A binder for this site on the AbiEii toxin, a nucleotidyl transferase from a type IV toxin-antitoxin system of Thermaceae, faces a mixed chemical surface. A long loop presents nonpolar side chains among polar backbone groups, with acidic, basic and aromatic residues nearby. Covering nonpolar groups is generally favorable, but burying polar ones without partners has a cost.

Target sequence: MILLPDKITAALRVLLHTLDQGVEWAISGSLALALYGLPVVPKDIDLQTDRSGADALSRLLQAYQVYPPGLHLGVRLMRSYLAQYRIEGVVVEVMGDLEYQSVDGSWHRAPDFKLQRRTQEYLGISVPVISLEYLHEFYLQLQRPARVALIEAKLQDQQASGGGSNPQ

Starting minibinder, 73 residues: MENKGGLTPEVFADLKAYRIANNFDIDDIKKIVRAAIEHERGIAGEDLTDNELEDLTYDLFEELKAEIEEEEQ

Every structure here is predicted, and every binding outcome is inferred from those predictions without measurement. Each step makes replacements in the binder and compares the result with the current lead, the best design so far. Replacements carry forward only where stated.

## Step 1: position 39

Problem: How does histidine 39 to lysine affect the starting binder?

Solution: It probably underperforms by a wide margin. His39, in the binder's second helix, rests against target Glu93 and Met95, whereas the lysine variant has no reliable docked position. A positive charge might seem to suit glutamate, but a flexible chain apparently cannot stand in for the compact ring.

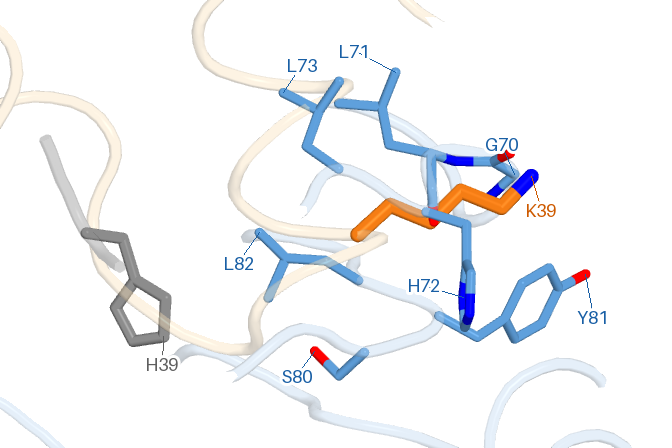
Histidine 39 to lysine is overlaid near target residues 70 to 73 and 80 to 82, with the old side chain gray, the new one orange and the target blue. Dashes in these pictures mark polar contacts in a single prediction; only those that persist from model to model count as bonds in the text.

## Step 2: positions 5 and 7

Problem: Is binding better with glycine 5 to asparagine and leucine 7 to histidine?

Solution: No, it is predicted to be far worse. Binder Gly5 shares a backbone hydrogen bond with target Val75, and binder Leu7 grazes target Gly74. With both replaced, placement becomes uncertain. Glycine's flexibility may matter, but the two effects cannot be separated.

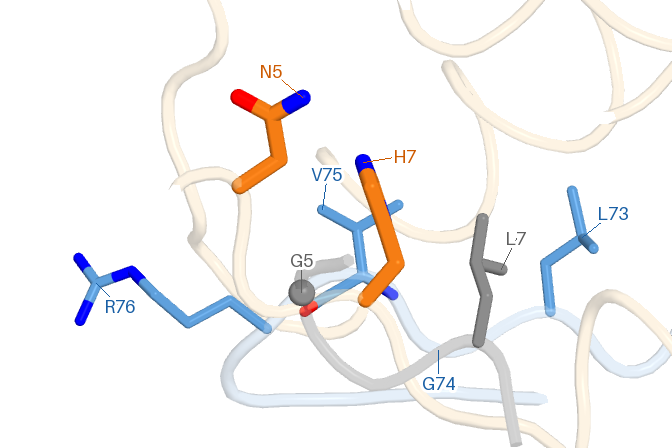
Glycine 5 to asparagine and leucine 7 to histidine are overlaid beside target Leu73 through Arg76.

## Step 3: position 33

Problem: Does valine 33 to glycine make the binder stick better?

Solution: No, modelled binding becomes much worse. Valine only brushes target Leu73, yet without it no convincing complex emerges. That contact explains little, so the side chain may mainly support the binder's own fold.

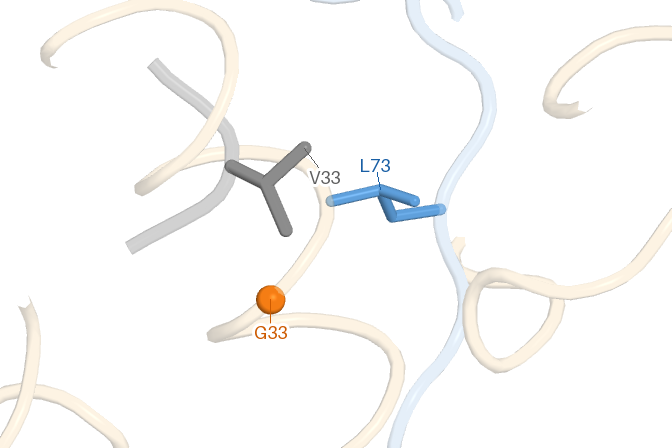
Valine 33 to glycine is overlaid beside target Leu73.

## Step 4: position 32

Problem: Is isoleucine 32 to leucine a gain, a loss or a wash?

Solution: A large predicted loss. Isoleucine lies against target Tyr67 and Leu71, while the leucine variant cannot be placed reliably. These nonpolar residues are the same size, which suggests that the position of the branch matters.

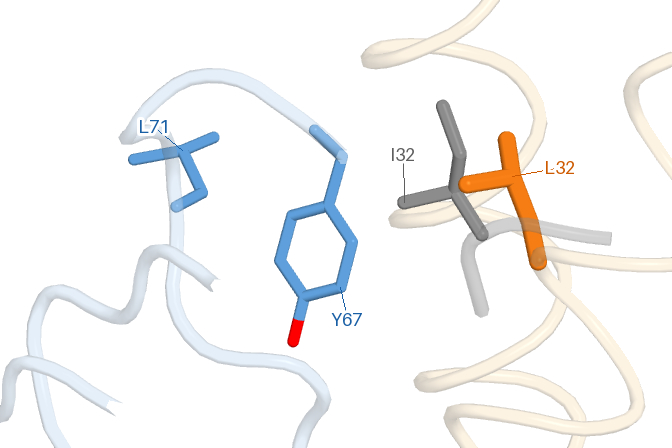
Isoleucine 32 to leucine appears with target Tyr67 and Leu71.

## Step 5: positions 6 and 43

Problem: Are glycine 6 to tryptophan and isoleucine 43 to leucine expected to increase affinity?

Solution: Yes, an increase is expected, and both enter the current lead. Where glycine skims target Gly74 and Val75, tryptophan settles against Val75. Leucine keeps isoleucine's contacts with target Met78, Phe138 and Leu142 and the hydrogen bond from its backbone to Arg144, but loses Met95. The large new ring plausibly buries more nonpolar surface, although neither replacement is tested alone.

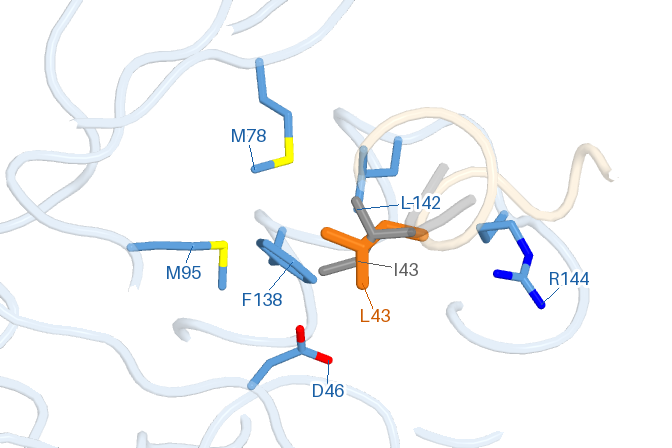
Isoleucine 43 to leucine appears among target Met78, Met95, Phe138, Leu142 and Arg144.

## Step 6: position 18

Problem: Does tyrosine 18 to lysine weaken or strengthen binding?

Solution: It greatly weakens predicted binding. From the binder's first helix, tyrosine covers target Pro68 through Leu71 and hydrogen bonds to the Pro68 backbone. With lysine, the model finds no dependable fit, perhaps because a thin, charged chain covers this loop poorly.

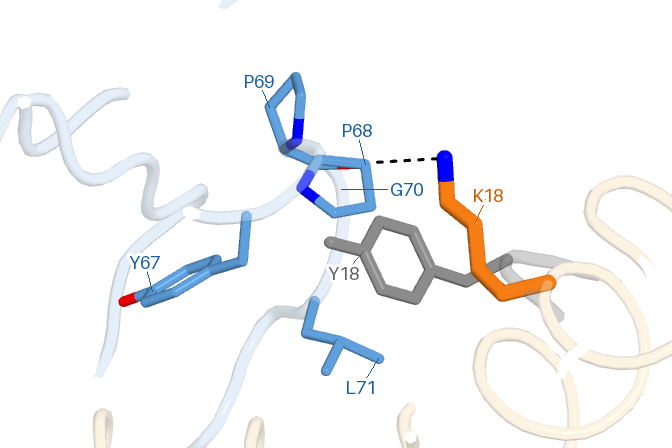
Tyrosine 18 to lysine appears beside target Tyr67 through Leu71.

## Step 7: position 45

Problem: How does glycine 45 to tyrosine compare with the current lead?

Solution: It probably falls far short. This loop glycine makes only glancing contact with target Arg144, and tyrosine leaves the docking unresolved. The binder's loop may lack room for a ring or need backbone angles that favor glycine.

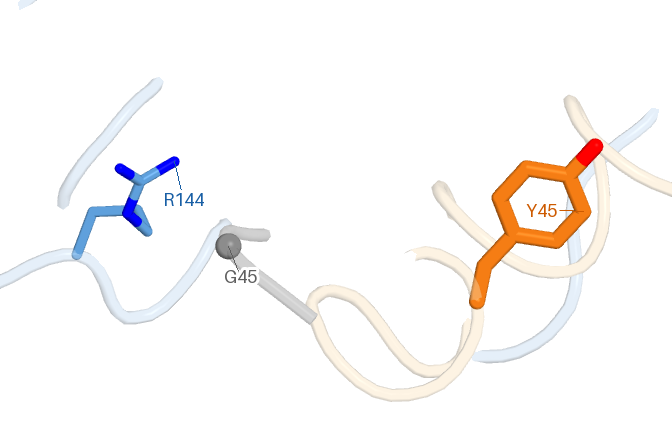
Glycine 45 to tyrosine is overlaid near target Arg144.

## Step 8: positions 10 and 18

Problem: Is binding better with glutamate 10 to glutamine and tyrosine 18 to phenylalanine?

Solution: No, it is predicted to be worse. Neither residue at binder position 10 touches the target consistently. Phenylalanine retains target Pro68, Gly70 and Leu71, but loses the Pro69 contact and, lacking a hydroxyl, the hydrogen bond. This pair alone cannot show which replacement is responsible.

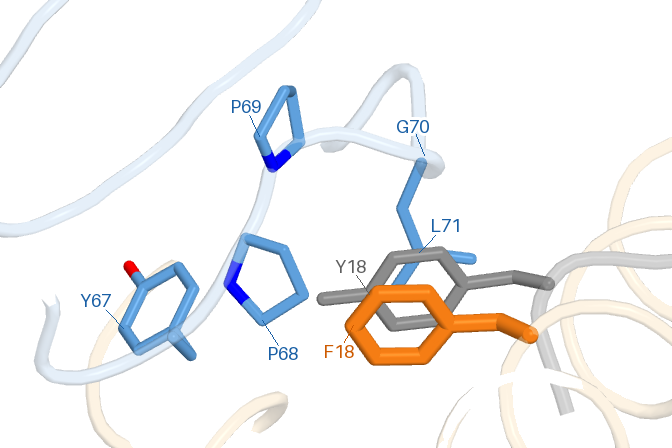
Tyrosine 18 to phenylalanine appears beside target Tyr67 through Leu71.

## Step 9: positions 35 and 37

Problem: Do alanine 35 to tyrosine and isoleucine 37 to asparagine help the binder stick?

Solution: No, computed binding is far worse. The alanine lightly touches target Tyr67 and Gln84, and the isoleucine leans on target Val75. The variant has no trustworthy bound arrangement, which could reflect crowding by tyrosine, a polar amide replacing a nonpolar contact, or both.

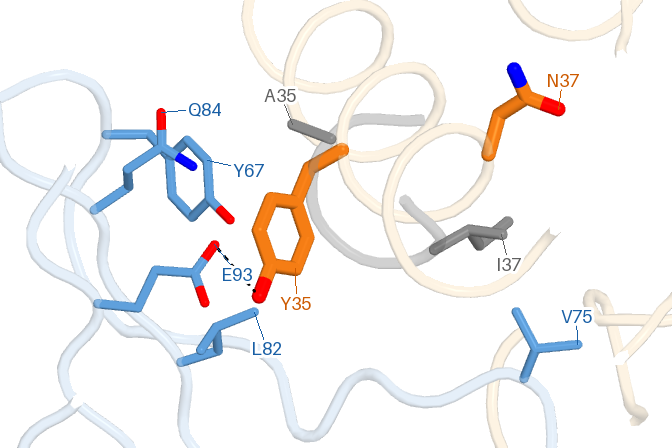
Alanine 35 to tyrosine and isoleucine 37 to asparagine appear with target Tyr67, Val75, Leu82, Gln84 and Glu93.

## Step 10: position 18

Problem: Is tyrosine 18 to isoleucine a gain, a loss or a wash?

Solution: A heavy loss, by prediction. Isoleucine still meets target Gly70 and Leu71, but gives up Pro68, Pro69 and the hydrogen bond. Nonpolar character alone seems insufficient: an aromatic ring reaches farther and offers proline a flat face.

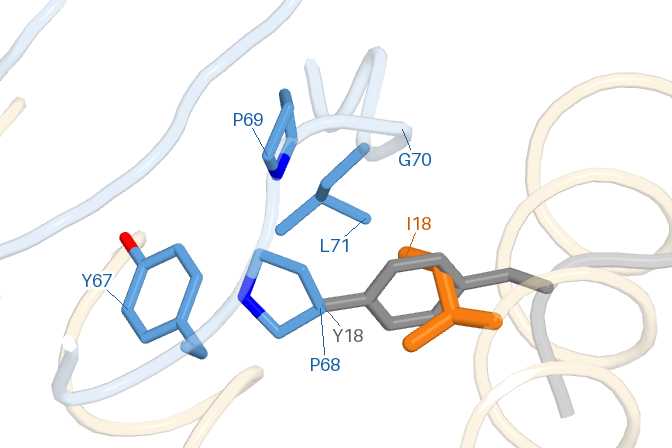
Tyrosine 18 to isoleucine appears beside target Tyr67 through Leu71.

## Step 11: positions 6 and 40

Problem: Should tryptophan 6 to arginine and glutamate 40 to lysine raise affinity?

Solution: No, a large decrease is expected. In the current lead, tryptophan covers target Val75, while glutamate touches target Val75 and Met78 and hydrogen bonds to the backbone of Val75 and Arg76. The variant's placement is uncertain. Lysine's charged side chain cannot accept hydrogen bonds, and added positive charge may repel target Arg76, though either replacement could account for the decline.

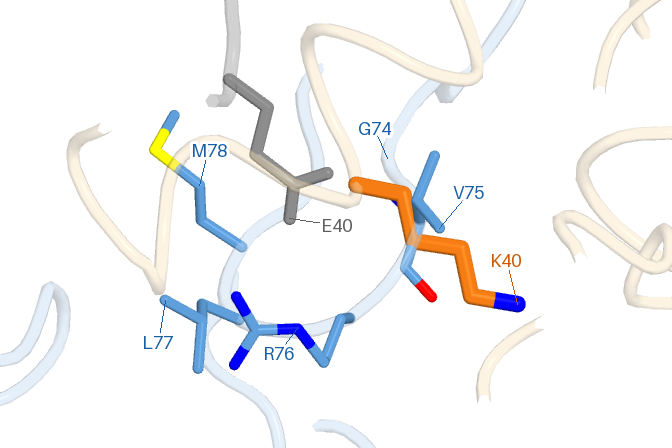
Glutamate 40 to lysine is overlaid beside target Gly74 through Met78.

## Step 12: position 15

Problem: Does leucine 15 to lysine weaken or strengthen binding?

Solution: It sharply weakens modelled binding. Leucine, in the binder's first helix, sits against target Leu71, and lysine yields no credible complex. The likely cost is placing a charge in a nonpolar contact.

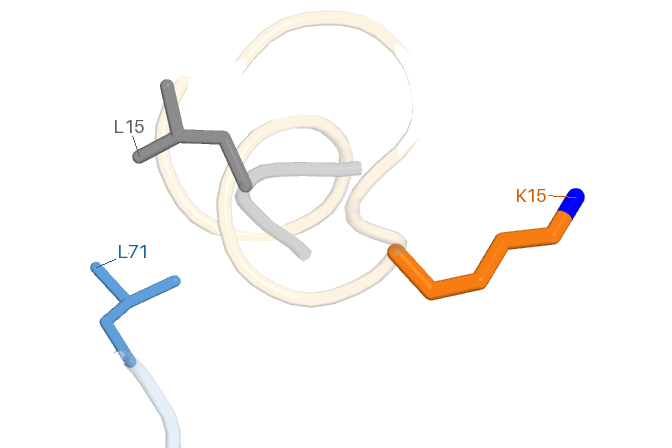
Leucine 15 to lysine is overlaid beside target Leu71.

## Step 13: positions 32 and 43

Problem: How does the binder fare with isoleucine 32 to serine and leucine 43 to arginine?

Solution: It probably trails the current lead badly. The isoleucine contacts target Tyr67, and the leucine nestles among target Met78, Phe138 and Leu142. No reliable docking remains, plausibly because two nonpolar anchors turn polar, but their separate costs are unknown.

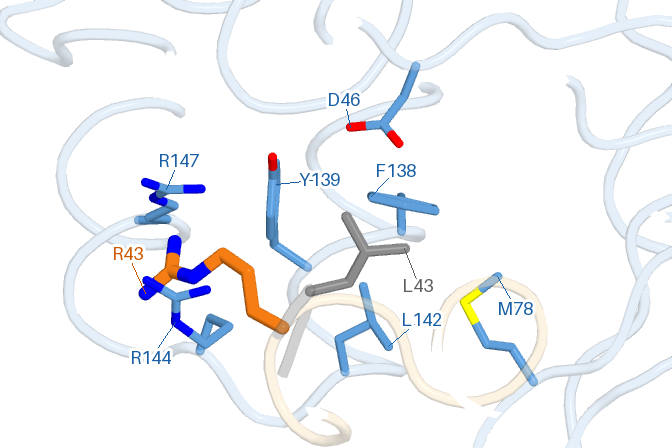
Leucine 43 to arginine is overlaid among target Met78, Phe138, Tyr139, Leu142 and Arg144.

## Step 14: position 18

Problem: Is binding better with tyrosine 18 to phenylalanine alone?

Solution: Yes, it is predicted to be better, and Phe18 joins the current lead. The ring keeps target Pro68, Gly70 and Leu71 while losing Pro69 and the hydrogen bond, so the hydroxyl appears dispensable. Elsewhere, binder Leu15 loses its packing with target Leu71, but binder Arg41 now lies against target Arg76 and hydrogen bonds to its backbone, which may explain the gain. The decline in step 8 thus points to glutamate 10 to glutamine, for reasons the contacts do not reveal.

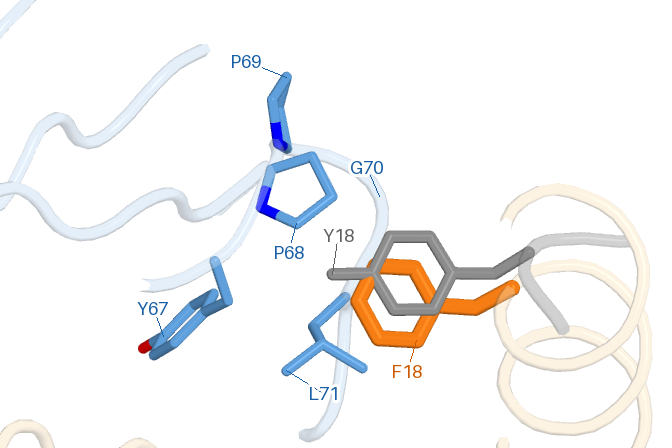
Tyrosine 18 to phenylalanine appears with target Tyr67 through Leu71.

## Step 15: positions 11 and 31

Problem: Do valine 11 to serine and lysine 31 to asparagine improve the binder's grip?

Solution: No, predicted binding is much worse. Serine loses valine's faint contact with target His72 and Leu73, and position 31 has no lasting target contact either way. Binder Arg41 lets go of target Arg76, and binder Leu56 of target Val75. New contacts, from binder Ala36 to target Leu73 and from binder Glu40 to the target backbone at Arg76 and Leu77, apparently do not compensate. Either replacement might shift the interface indirectly.

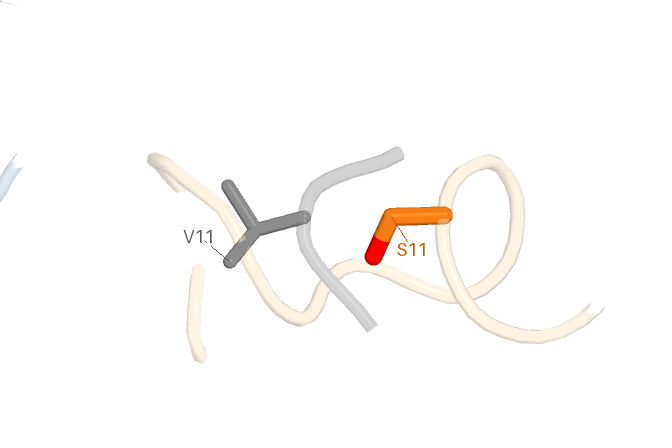
Valine 11 to serine is shown in overlay, with no target residue near enough to draw.

## Step 16: positions 9 and 38

Problem: Are proline 9 to glutamate and glutamate 38 to serine a gain, a loss or a wash?

Solution: A predicted loss. Neither position engages the target steadily, before or after, yet binder Arg41 again loses its packing and hydrogen bond with target Arg76. The effect seems indirect and cannot be assigned to one replacement.

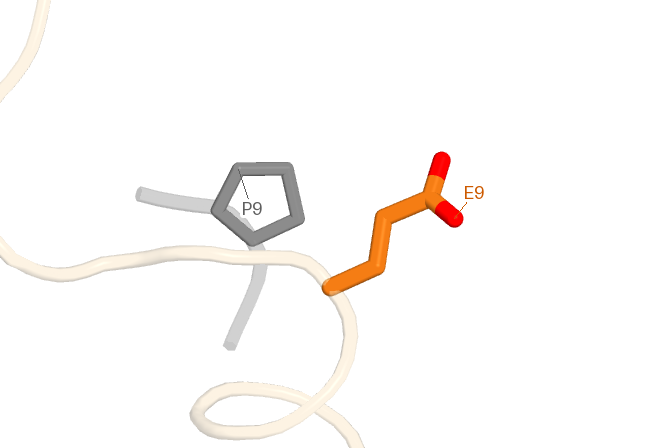
Proline 9 to glutamate is shown in overlay, with no target residue near enough to draw.

## Step 17: position 33

Problem: Is valine 33 to alanine expected to increase affinity?

Solution: No, a steep decrease is expected. Valine's contact with target Leu73 is marginal, yet the alanine variant has no dependable placement. Alanine favors helices and still fares poorly, like glycine, so missing bulk is a likelier cause than helix flexibility.

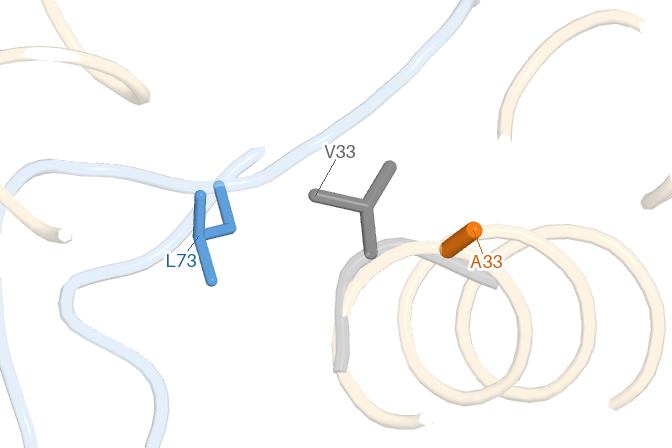
Valine 33 to alanine appears beside target Leu73.

## What this target wants

The best design comes from step 14 and carries glycine 6 to tryptophan, tyrosine 18 to phenylalanine and isoleucine 43 to leucine. It is predicted to bind far better than the start, with a confidently modelled interface.

Final sequence: MENKGWLTPEVFADLKAFRIANNFDIDDIKKIVRAAIEHERGLAGEDLTDNELEDLTYDLFEELKAEIEEEEQ

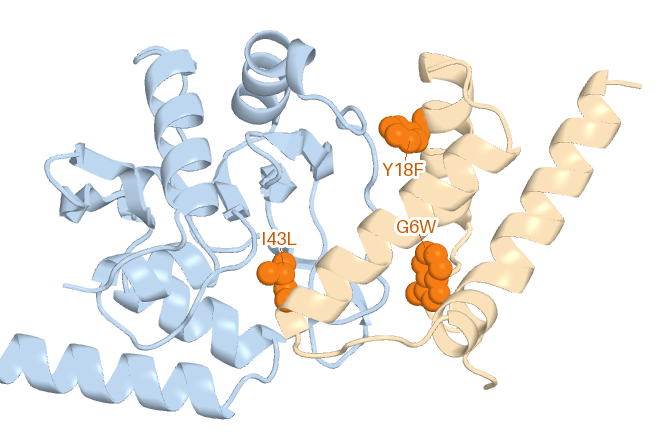
The final complex shows the target in pale blue and the binder in pale orange, with side chains that differ from the start as orange spheres.

The predictions favor nonpolar cover along the target's long loop. Binder position 18 suits an aromatic ring, preferably phenylalanine, against target Pro68, Gly70 and Leu71. Nearby, binder Phe24 meets target Pro68, and binder Ile32 meets target Tyr67 and Leu71. Binder Trp6, Ile37 and Leu56 gather around target Val75, while binder Leu43 reaches target Met78 and Phe138. The benefit of Trp6 and Leu43 is predicted only as a pair.

Polar contacts complete the modelled interface. Binder His39 hydrogen bonds to target Asp46 and rests on Glu93 and Met95. Binder Glu40 and Arg41 hydrogen bond to the target backbone from Gly74 to Arg76, and binder Glu46 forms a salt bridge with target Arg76.

In the binder, the predictions disfavor lysine at 15, 18 or 39, isoleucine at 18, leucine at 32, tyrosine at 45 and shrinking Val33. They also favor caution at positions with little target contact, which may hold the binding surface in shape.